Client: What is the target?

Consultant: It is a PD-(D/E)XK nuclease domain-containing protein from Lachnospiraceae, possibly just one domain of it.

Target sequence: MAEQFCQALFDGKAAEVESLLNLYLQMTVSVRDTFVRKSLKENFYHGILLGILSYKNDWRVSSNRESGEGFSDIVIEAGNAETGIVIEVKYTDEKKDLERDCRKALEQIRDKDYTQTLWKDGYKKMVQYGISFHLKQCCVMEEEMQRKRNREGALSSYNLL

Client: And the site? My starting design is a 63-residue minibinder: MDEITREEDEALLEILRQLLREARRKQRAYARGNATPEDKEQVRALIEWIIEEIAEVEREIRQ

This is the structural model for those sequences.
């Protein structure tokens, strides 16, 4: 349930996050809902995600709406300012494009506006998620970065586990 | 067929009600803590969104 989802999200377990989110979608999203609400597709899935994330009273969860396209990303400050989680959500028109759009979502996070601010605020680890949705299915990809001790201050991304 | 749709709507309703309980917990935690006005507004907007979704599903069940 929500506790297991939040724990998997914190731990960077993309496959488990994907499986649990697929389960939530099977239980909560009908084909009728996706057709009726097509103009709100990303907002509908964002709302579900934000609702699940509200389980964690000690997480600060925010959604960036600067683009005016509704929710574009979700930023989570967790674990006593130790772990930052960033989620970018996309709706995919065709099932065959789920993985492509998931990868695009992850790449959009790499513009790094939020990660640079969180690094400066003293966060030690960043877990970045791209999530794409199609009807009752999702694809979840994850990239974990840890604060490097090197003087360069460069972010290193080699979490492909 | 209609019974399957009703079962899906009832499952969705149960999930939305659980999400509402969790969002209200967070709202109470924010009221007790150092939450910013922006945090409080986001939780309020989430609660409003959930309530509207619940009402929509309930309306569809009754048709």
């Amino acid at each position: 349930m929500a506790e297991q989802f939040c724990q998997a999200l914190f731990d960077g377990k993309a496959a488990e996050v994907e499986s649990l989110l697929n389960l939530y979608l099977q239980m909560t999203v009908s084909v009728r809902d996706t057709f009726v609400r097509k103009s709100l597709k990303e907002n509908f899935y964002h709302g579900i995600l934000l609702g699940i994330l509200s389980y964690k009273n000690d997480w600060r969860v925010s959604s960036n709406r600067e683009s005016g396209e509704g929710f574009s990303d979700i930023v989570i400050e967790a674990g006593n300012a130790e772990t930052g989680i960033v989620i970018e959500v996309k709706y995919t028109d065709e099932k065959k494009d789920l993985e492509r759009d998931c990868r695009k979502a992850l790449e959009q996070i790499r513009d790094k506006d939020y990660t640079q601010t969180l690094w400066k605020d003293g966060y030690k680890k960043m877990v970045q998620y791209g999530i794409s949705f199609h009807l009752k299915q999702c694809c979840v990809m994850e990239e974990e970065m840890q604060r490097k001790r090197n003087r360069e201050g460069a972010l290193s991304s080699y979490n492909l586990l | 067929m209609d019974e399957i749709t009703r079962e899906e709507d009832e499952a969705l309703l149960e999930i939305l009600r659980q999400l509402l309980r969790e969002a209200r917990r967070k709202q109470r935690a924010y009221a007790r803590g150092n939450a910013t006005p922006e945090d409080k507004e986001q939780v309020r907007a989430l609660i409003e969104w959930i309530i509207e979704e619940i009402a929509e599903v309930e309306r569809e069940i009754r048709q």

Consultant: The site spans the target's helical residues around Met27, Thr28 and Phe44 to Tyr55, a loop from Lys56 to Trp59, and a strand from Arg60 to Ser63. Your binder faces it with two helices. Every structure and binding effect here is computed, not measured.

Client: What happens with Leu19→Tyr and Arg25→Glu in the binder's first helix?

Consultant: The candidate ranks worse than the start, which remains the current lead. Leu19 rests against the target's Gly51 and Ile52, while Arg25 only grazes its Tyr55 and Asn57. The new placement is uncertain, and either added bulk or reversed charge could be responsible.

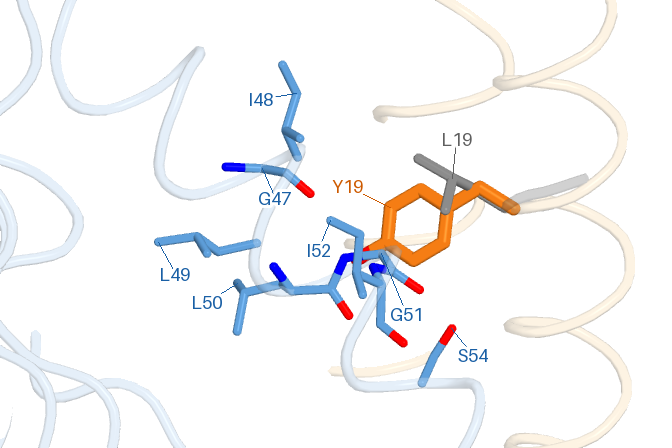
Leu19→Tyr overlaid on the earlier pose near target Gly51 and Ile52, with the old side chain gray, the new one orange and target residues blue. The close-ups each come from a single predicted structure, whose polar contacts are dashed; the text follows the consensus of the predictions, so the two can differ.

Client: And Gln42→Asp, Glu53→Arg and Glu60→Met in the second helix?

Consultant: Predicted affinity falls, so we discard them. Originally, Gln42 touches the target's Ser62, Glu53 skims its Phe44, and Glu60 forms a salt bridge with its Arg32. Methionine cannot make that bridge, but no reliable pose emerges to single out a cause.

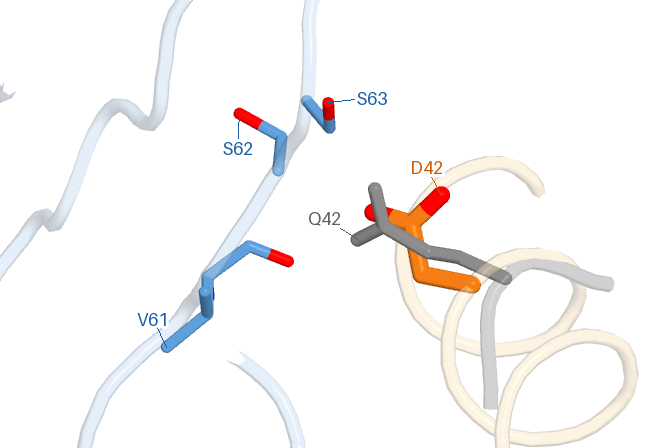
Gln42→Asp overlaid on the earlier pose near target Val61, Ser62 and Ser63.

Client: What about Ala29→Ile?

Consultant: It is predicted to bind far more tightly and becomes the current lead. Both side chains touch the target's Asn57, but the larger isoleucine may seat the first helix better against that loop. Binder Arg25 gains a hydrogen bond to Asn57, and binder Glu60 a salt bridge to target Arg37, though binder Ala23 loses its backbone bond to target Ser54.

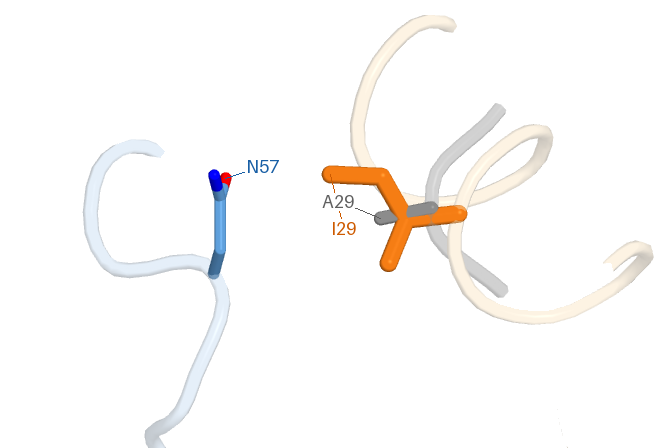
Ala29→Ile beside target Asn57.

Client: How does Gln42→Asp fare alone?

Consultant: It ranks far worse and is dropped. In the current lead, Gln42 lies against the target's Ser62 and hydrogen-bonds to its Ser63 backbone. Aspartate hardly reaches that strand, probably because it is shorter, and it has no amide to donate a hydrogen bond.

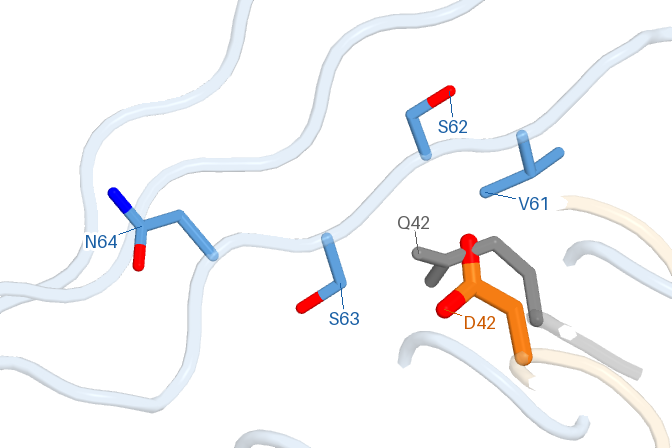
Gln42→Asp beside target Val61, Ser62 and Ser63.

Client: Leu19→Ala with Ala23→Glu?

Consultant: Predicted affinity falls sharply, and the current lead stays. Leu19 covers the target's Ile48, Gly51 and Ile52, while Ala23 brushes its Ser54. Alanine might leave a hollow, or glutamate might crowd the interface, but the modelled complex is too uncertain to say.

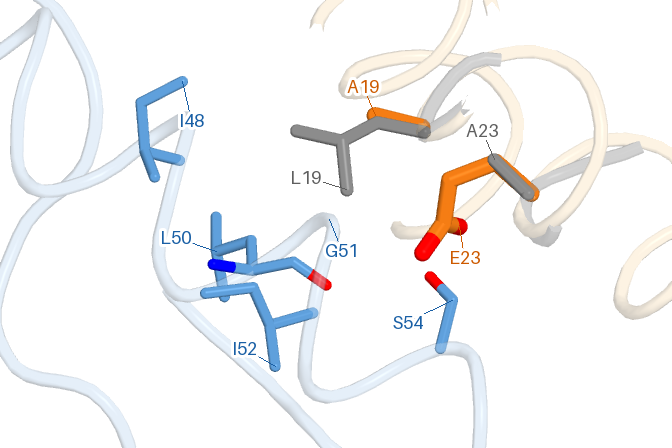
Leu19→Ala and Ala23→Glu overlaid on the earlier pose near target Ile48, Gly51, Ile52 and Ser54.

Client: Leu12→Lys together with Ile61→Leu?

Consultant: The pair is predicted to boost binding and carries forward. Lysine keeps leucine's contacts with the target's Thr28 and Phe44 and adds a salt bridge to its Asp33. A long carbon chain with a charged tip can serve both purposes. Binder position 61 has no lasting contact either way, though this candidate cannot separate the mutations.

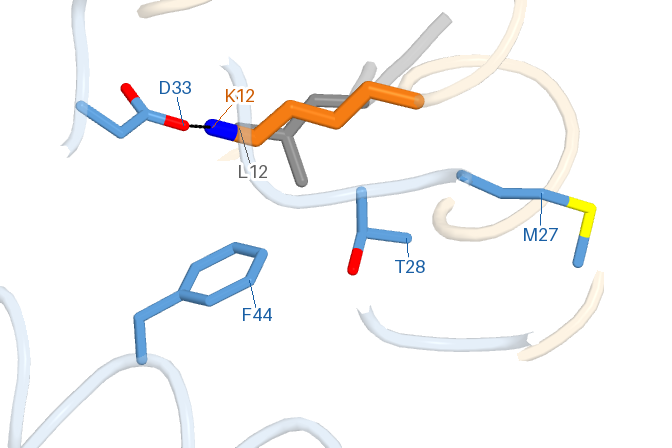
Leu12→Lys among target Met27, Thr28, Asp33 and Phe44.

Client: What do Asp9→Tyr, Ile15→Val and Ile50→Phe do?

Consultant: Together they rank better, and all join the current lead. Position 9 trades a salt bridge with the target's Arg32 for packing against its Ser30. Val15 keeps isoleucine's contacts with target Tyr24, Met27 and Thr28. Phe50 reaches target Gly51, where isoleucine had no stable contact. Glycine leaves room for a ring, which may help, but the credit is shared.

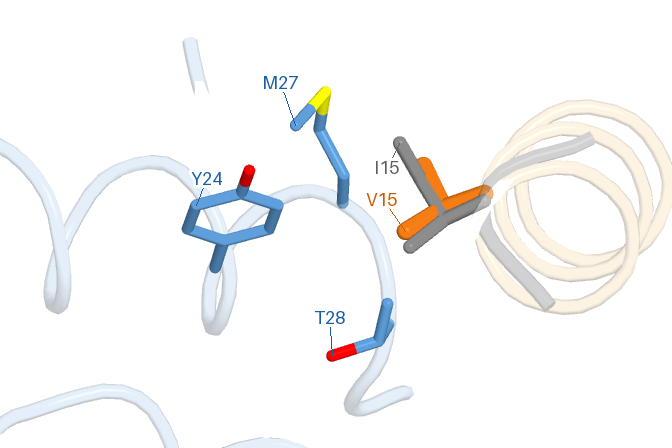
Ile15→Val beside target Tyr24, Met27 and Thr28.

Client: Asp39→Gln and Glu60→Ile?

Consultant: Predicted affinity is about unchanged, so neither is adopted. Position 39 exchanges its salt bridge with the target's Arg60 for a hydrogen bond to its Ser62. Ile60 packs against target Arg32 instead of pairing with its charge. The new contacts may offset the lost ones.

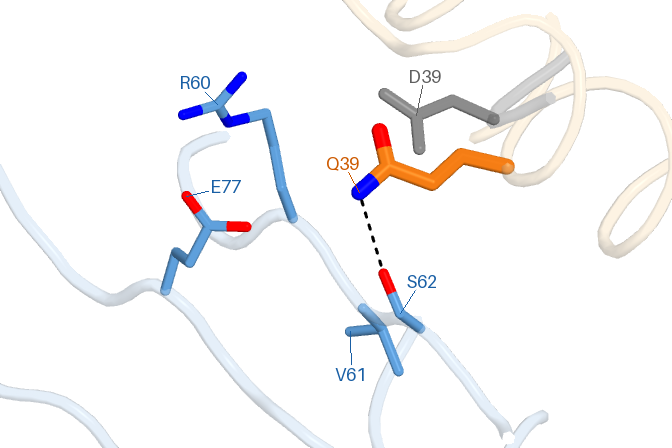
Asp39→Gln near target Arg60, Val61 and Ser62.

Client: And Leu46→Phe?

Consultant: It is predicted to bind much more weakly, so leucine stays. Leu46, in the second helix, sits against the target's Leu50. With phenylalanine there is no dependable pose, which suggests that a rigid ring fits poorly here despite being hydrophobic.

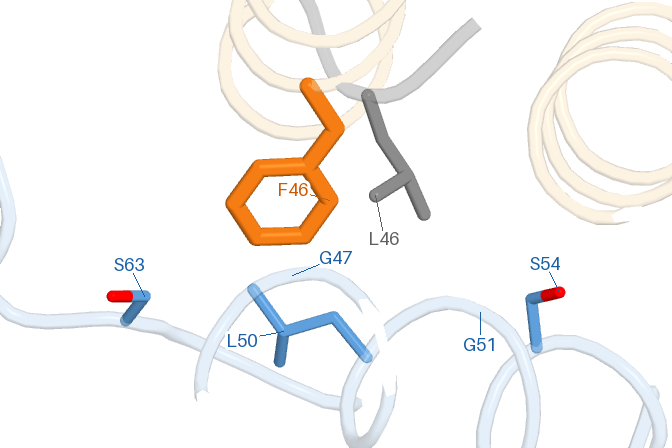
Leu46→Phe near target Gly47, Leu50 and Gly51.

Client: What about Leu19→Pro with Tyr30→His?

Consultant: That candidate ranks far worse and is set aside. Leu19 covers the target's Ile48, Gly51 and Ile52, whereas Tyr30 only skims its Trp59 to Val61. Proline tends to disrupt helices, making it a plausible cause, but the pose is unresolved and histidine may contribute.

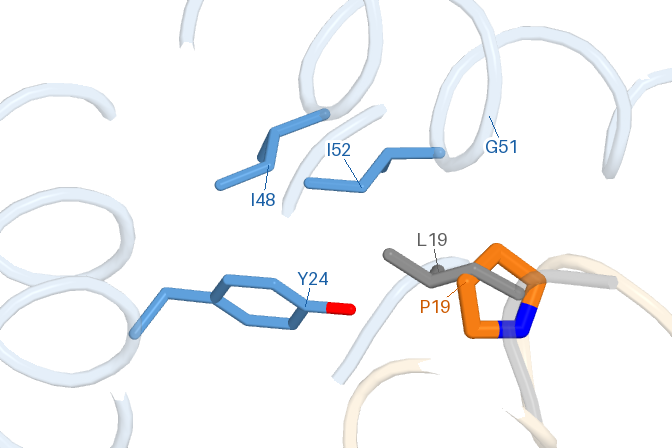
Leu19→Pro near target Ile48, Gly51 and Ile52.

Client: Lys26→Arg and Ile29→Leu?

Consultant: They are predicted to diminish binding greatly, so neither is kept. Lys26 hydrogen-bonds to the target's backbone at Lys56, Asn57 and Trp59, with Ile29 against Asn57. The mutations preserve charge and hydrophobicity, yet the placement becomes unreliable, suggesting that exact shape matters at one or both positions.

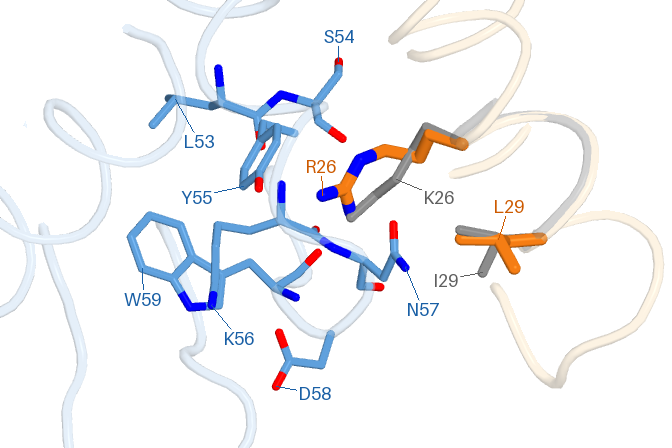
Lys26→Arg and Ile29→Leu overlaid on the earlier pose near target Lys56, Asn57 and Trp59.

Client: What does Lys12→Leu do?

Consultant: Predicted affinity falls steeply, and lysine stays. Leucine just grazes the target's Thr28, giving up the salt bridge to Asp33, the packing on Phe44 and a backbone hydrogen bond with Met27. This isolates position 12 and supports lysine as the useful half of the earlier pair.

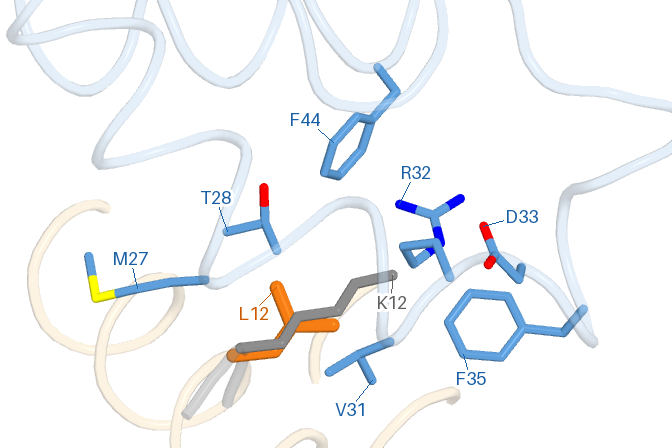
Lys12→Leu near target Met27, Thr28, Asp33 and Phe44.

Client: And Arg25→Glu by itself?

Consultant: It ranks much worse and is rejected. In the current lead, Arg25 hydrogen-bonds to the target's Asn57 and to its backbone at Ser54 and Tyr55. The mutant has no trustworthy pose, plausibly because glutamate is shorter and cannot donate hydrogen bonds to backbone oxygens.

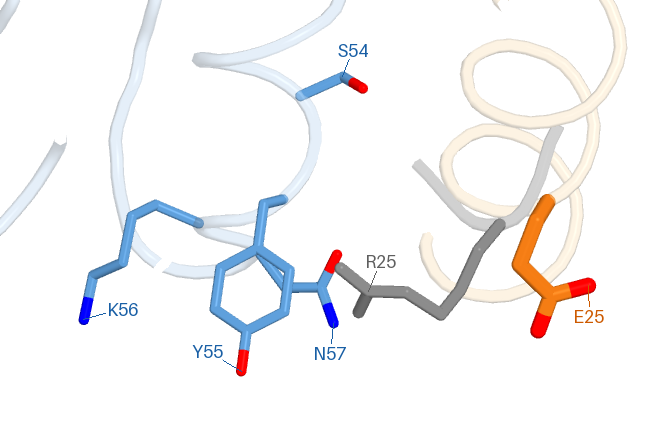
Arg25→Glu near target Ser54, Tyr55 and Asn57.

Client: Ala11→Thr with Glu22→Phe?

Consultant: This candidate is predicted to bind more tightly and becomes the current lead. Thr11 settles against the target's Met27, which alanine scarcely reaches. Phe22 keeps glutamate's contact with target Tyr55 and extends to Ala2 and Ser54. Both add packing, so either may help, although binder Gln42 loses its contacts with the strand.

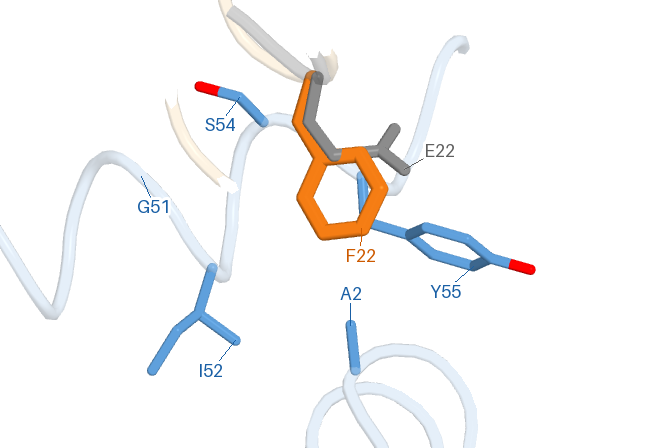
Glu22→Phe beside target Ala2, Ser54 and Tyr55.

Client: What about Lys26→Asn?

Consultant: It is predicted to diminish binding substantially and is not kept. Asparagine still touches the target's Ser54, but the hydrogen bonds to its Lys56, Asn57 and Trp59 backbone disappear and the binder shifts. Lysine's reach and compact charged tip probably suit that loop.

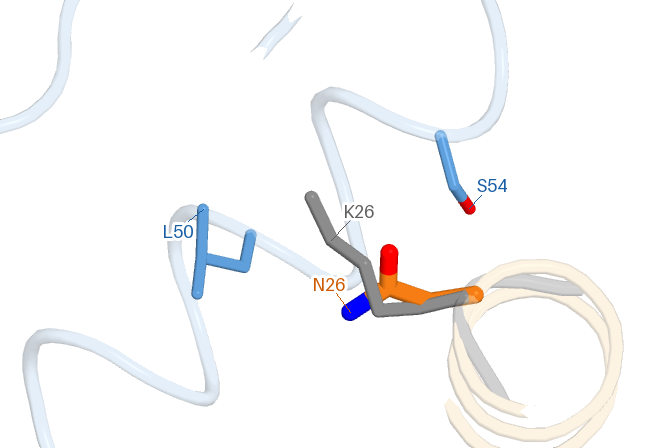
Lys26→Asn near target Leu50 and Ser54, with the earlier binder overlaid on the new pose.

Client: Lys12→Ile, Phe22→Gln and Asp39→Gln?

Consultant: The combination ranks far worse, leaving the current lead in place. Ile12 retains only the target's Thr28. Gln22 keeps target Tyr55 and hydrogen-bonds to the Gly51 backbone, but loses Ala2 and Ser54. Gln39 swaps the salt bridge with target Arg60 for a bond to Ser62. Losing lysine is a likely contributor, given the leucine result.

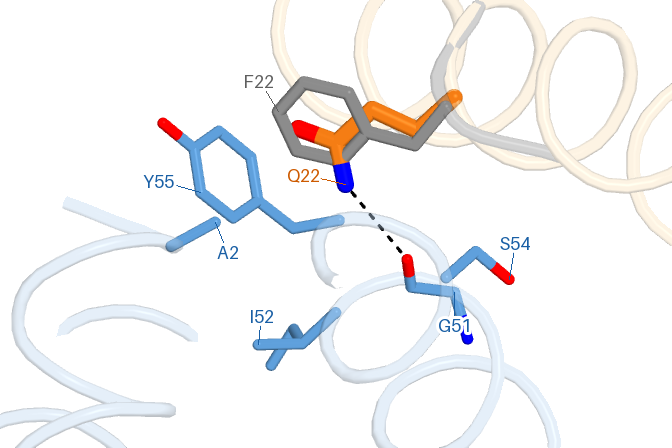
Phe22→Gln near target Ala2, Gly51, Ser54 and Tyr55.

Client: And Asp39→Gln with Ile47→Val?

Consultant: It ranks about the same, so the current lead stands. Gln39 again trades the target's Arg60 for its Ser62, and neither residue at binder position 47 makes steady contact. The Arg60 salt bridge appears replaceable.

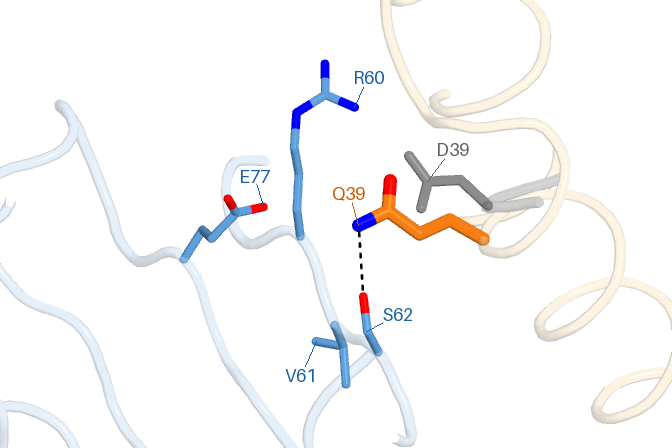
Asp39→Gln beside target Arg60, Val61 and Ser62.

Client: Which design is best overall?

Consultant: The one carrying Asp9→Tyr, Ala11→Thr, Leu12→Lys, Ile15→Val, Glu22→Phe, Ala29→Ile, Ile50→Phe and Ile61→Leu. It ranks far better than the start, with a confidently predicted interface in which Tyr9 now hydrogen-bonds to the target's Asp33.

Final sequence: MDEITREEYETKLEVLRQLLRFARRKQRIYARGNATPEDKEQVRALIEWFIEEIAEVERELRQ

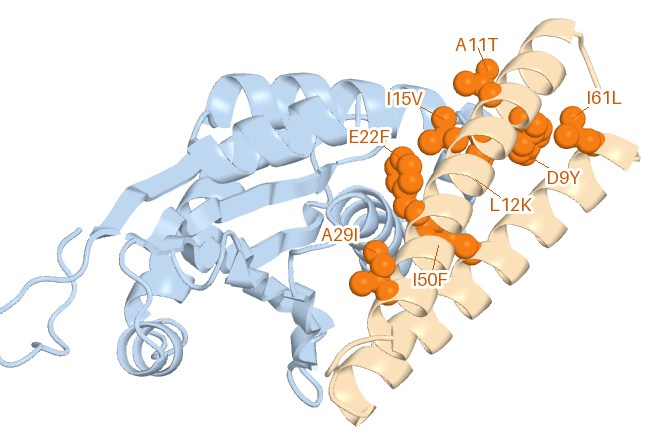
The final complex, with the target pale blue, the binder pale orange and side chains that differ from the start as orange spheres.

Client: So what does this target want from a binder?

Consultant: The predictions favor long, positively charged side chains on the first helix: Lys12 reaching the target's Asp33, and Arg25 and Lys26 bonding to the loop around its Asn57, with Ile29 packed alongside.

They also favor hydrophobic cover for the target's helices: binder Leu19 on Ile48, Gly51 and Ile52, Leu46 on Leu50, and Trp49 on Phe44 and Gly47. Binder Thr11 and Val15 by target Met27, Phe22 by Tyr55 and Phe50 by Gly51 fit this picture, though their support comes only from combined mutations. Binder position 39 seems to accept aspartate or glutamine.

The predictions argue against leucine at binder position 12, glutamate at 25, asparagine at 26, aspartate at 42 and phenylalanine at 46. Replacing Leu19 also looks risky, although it never changes alone.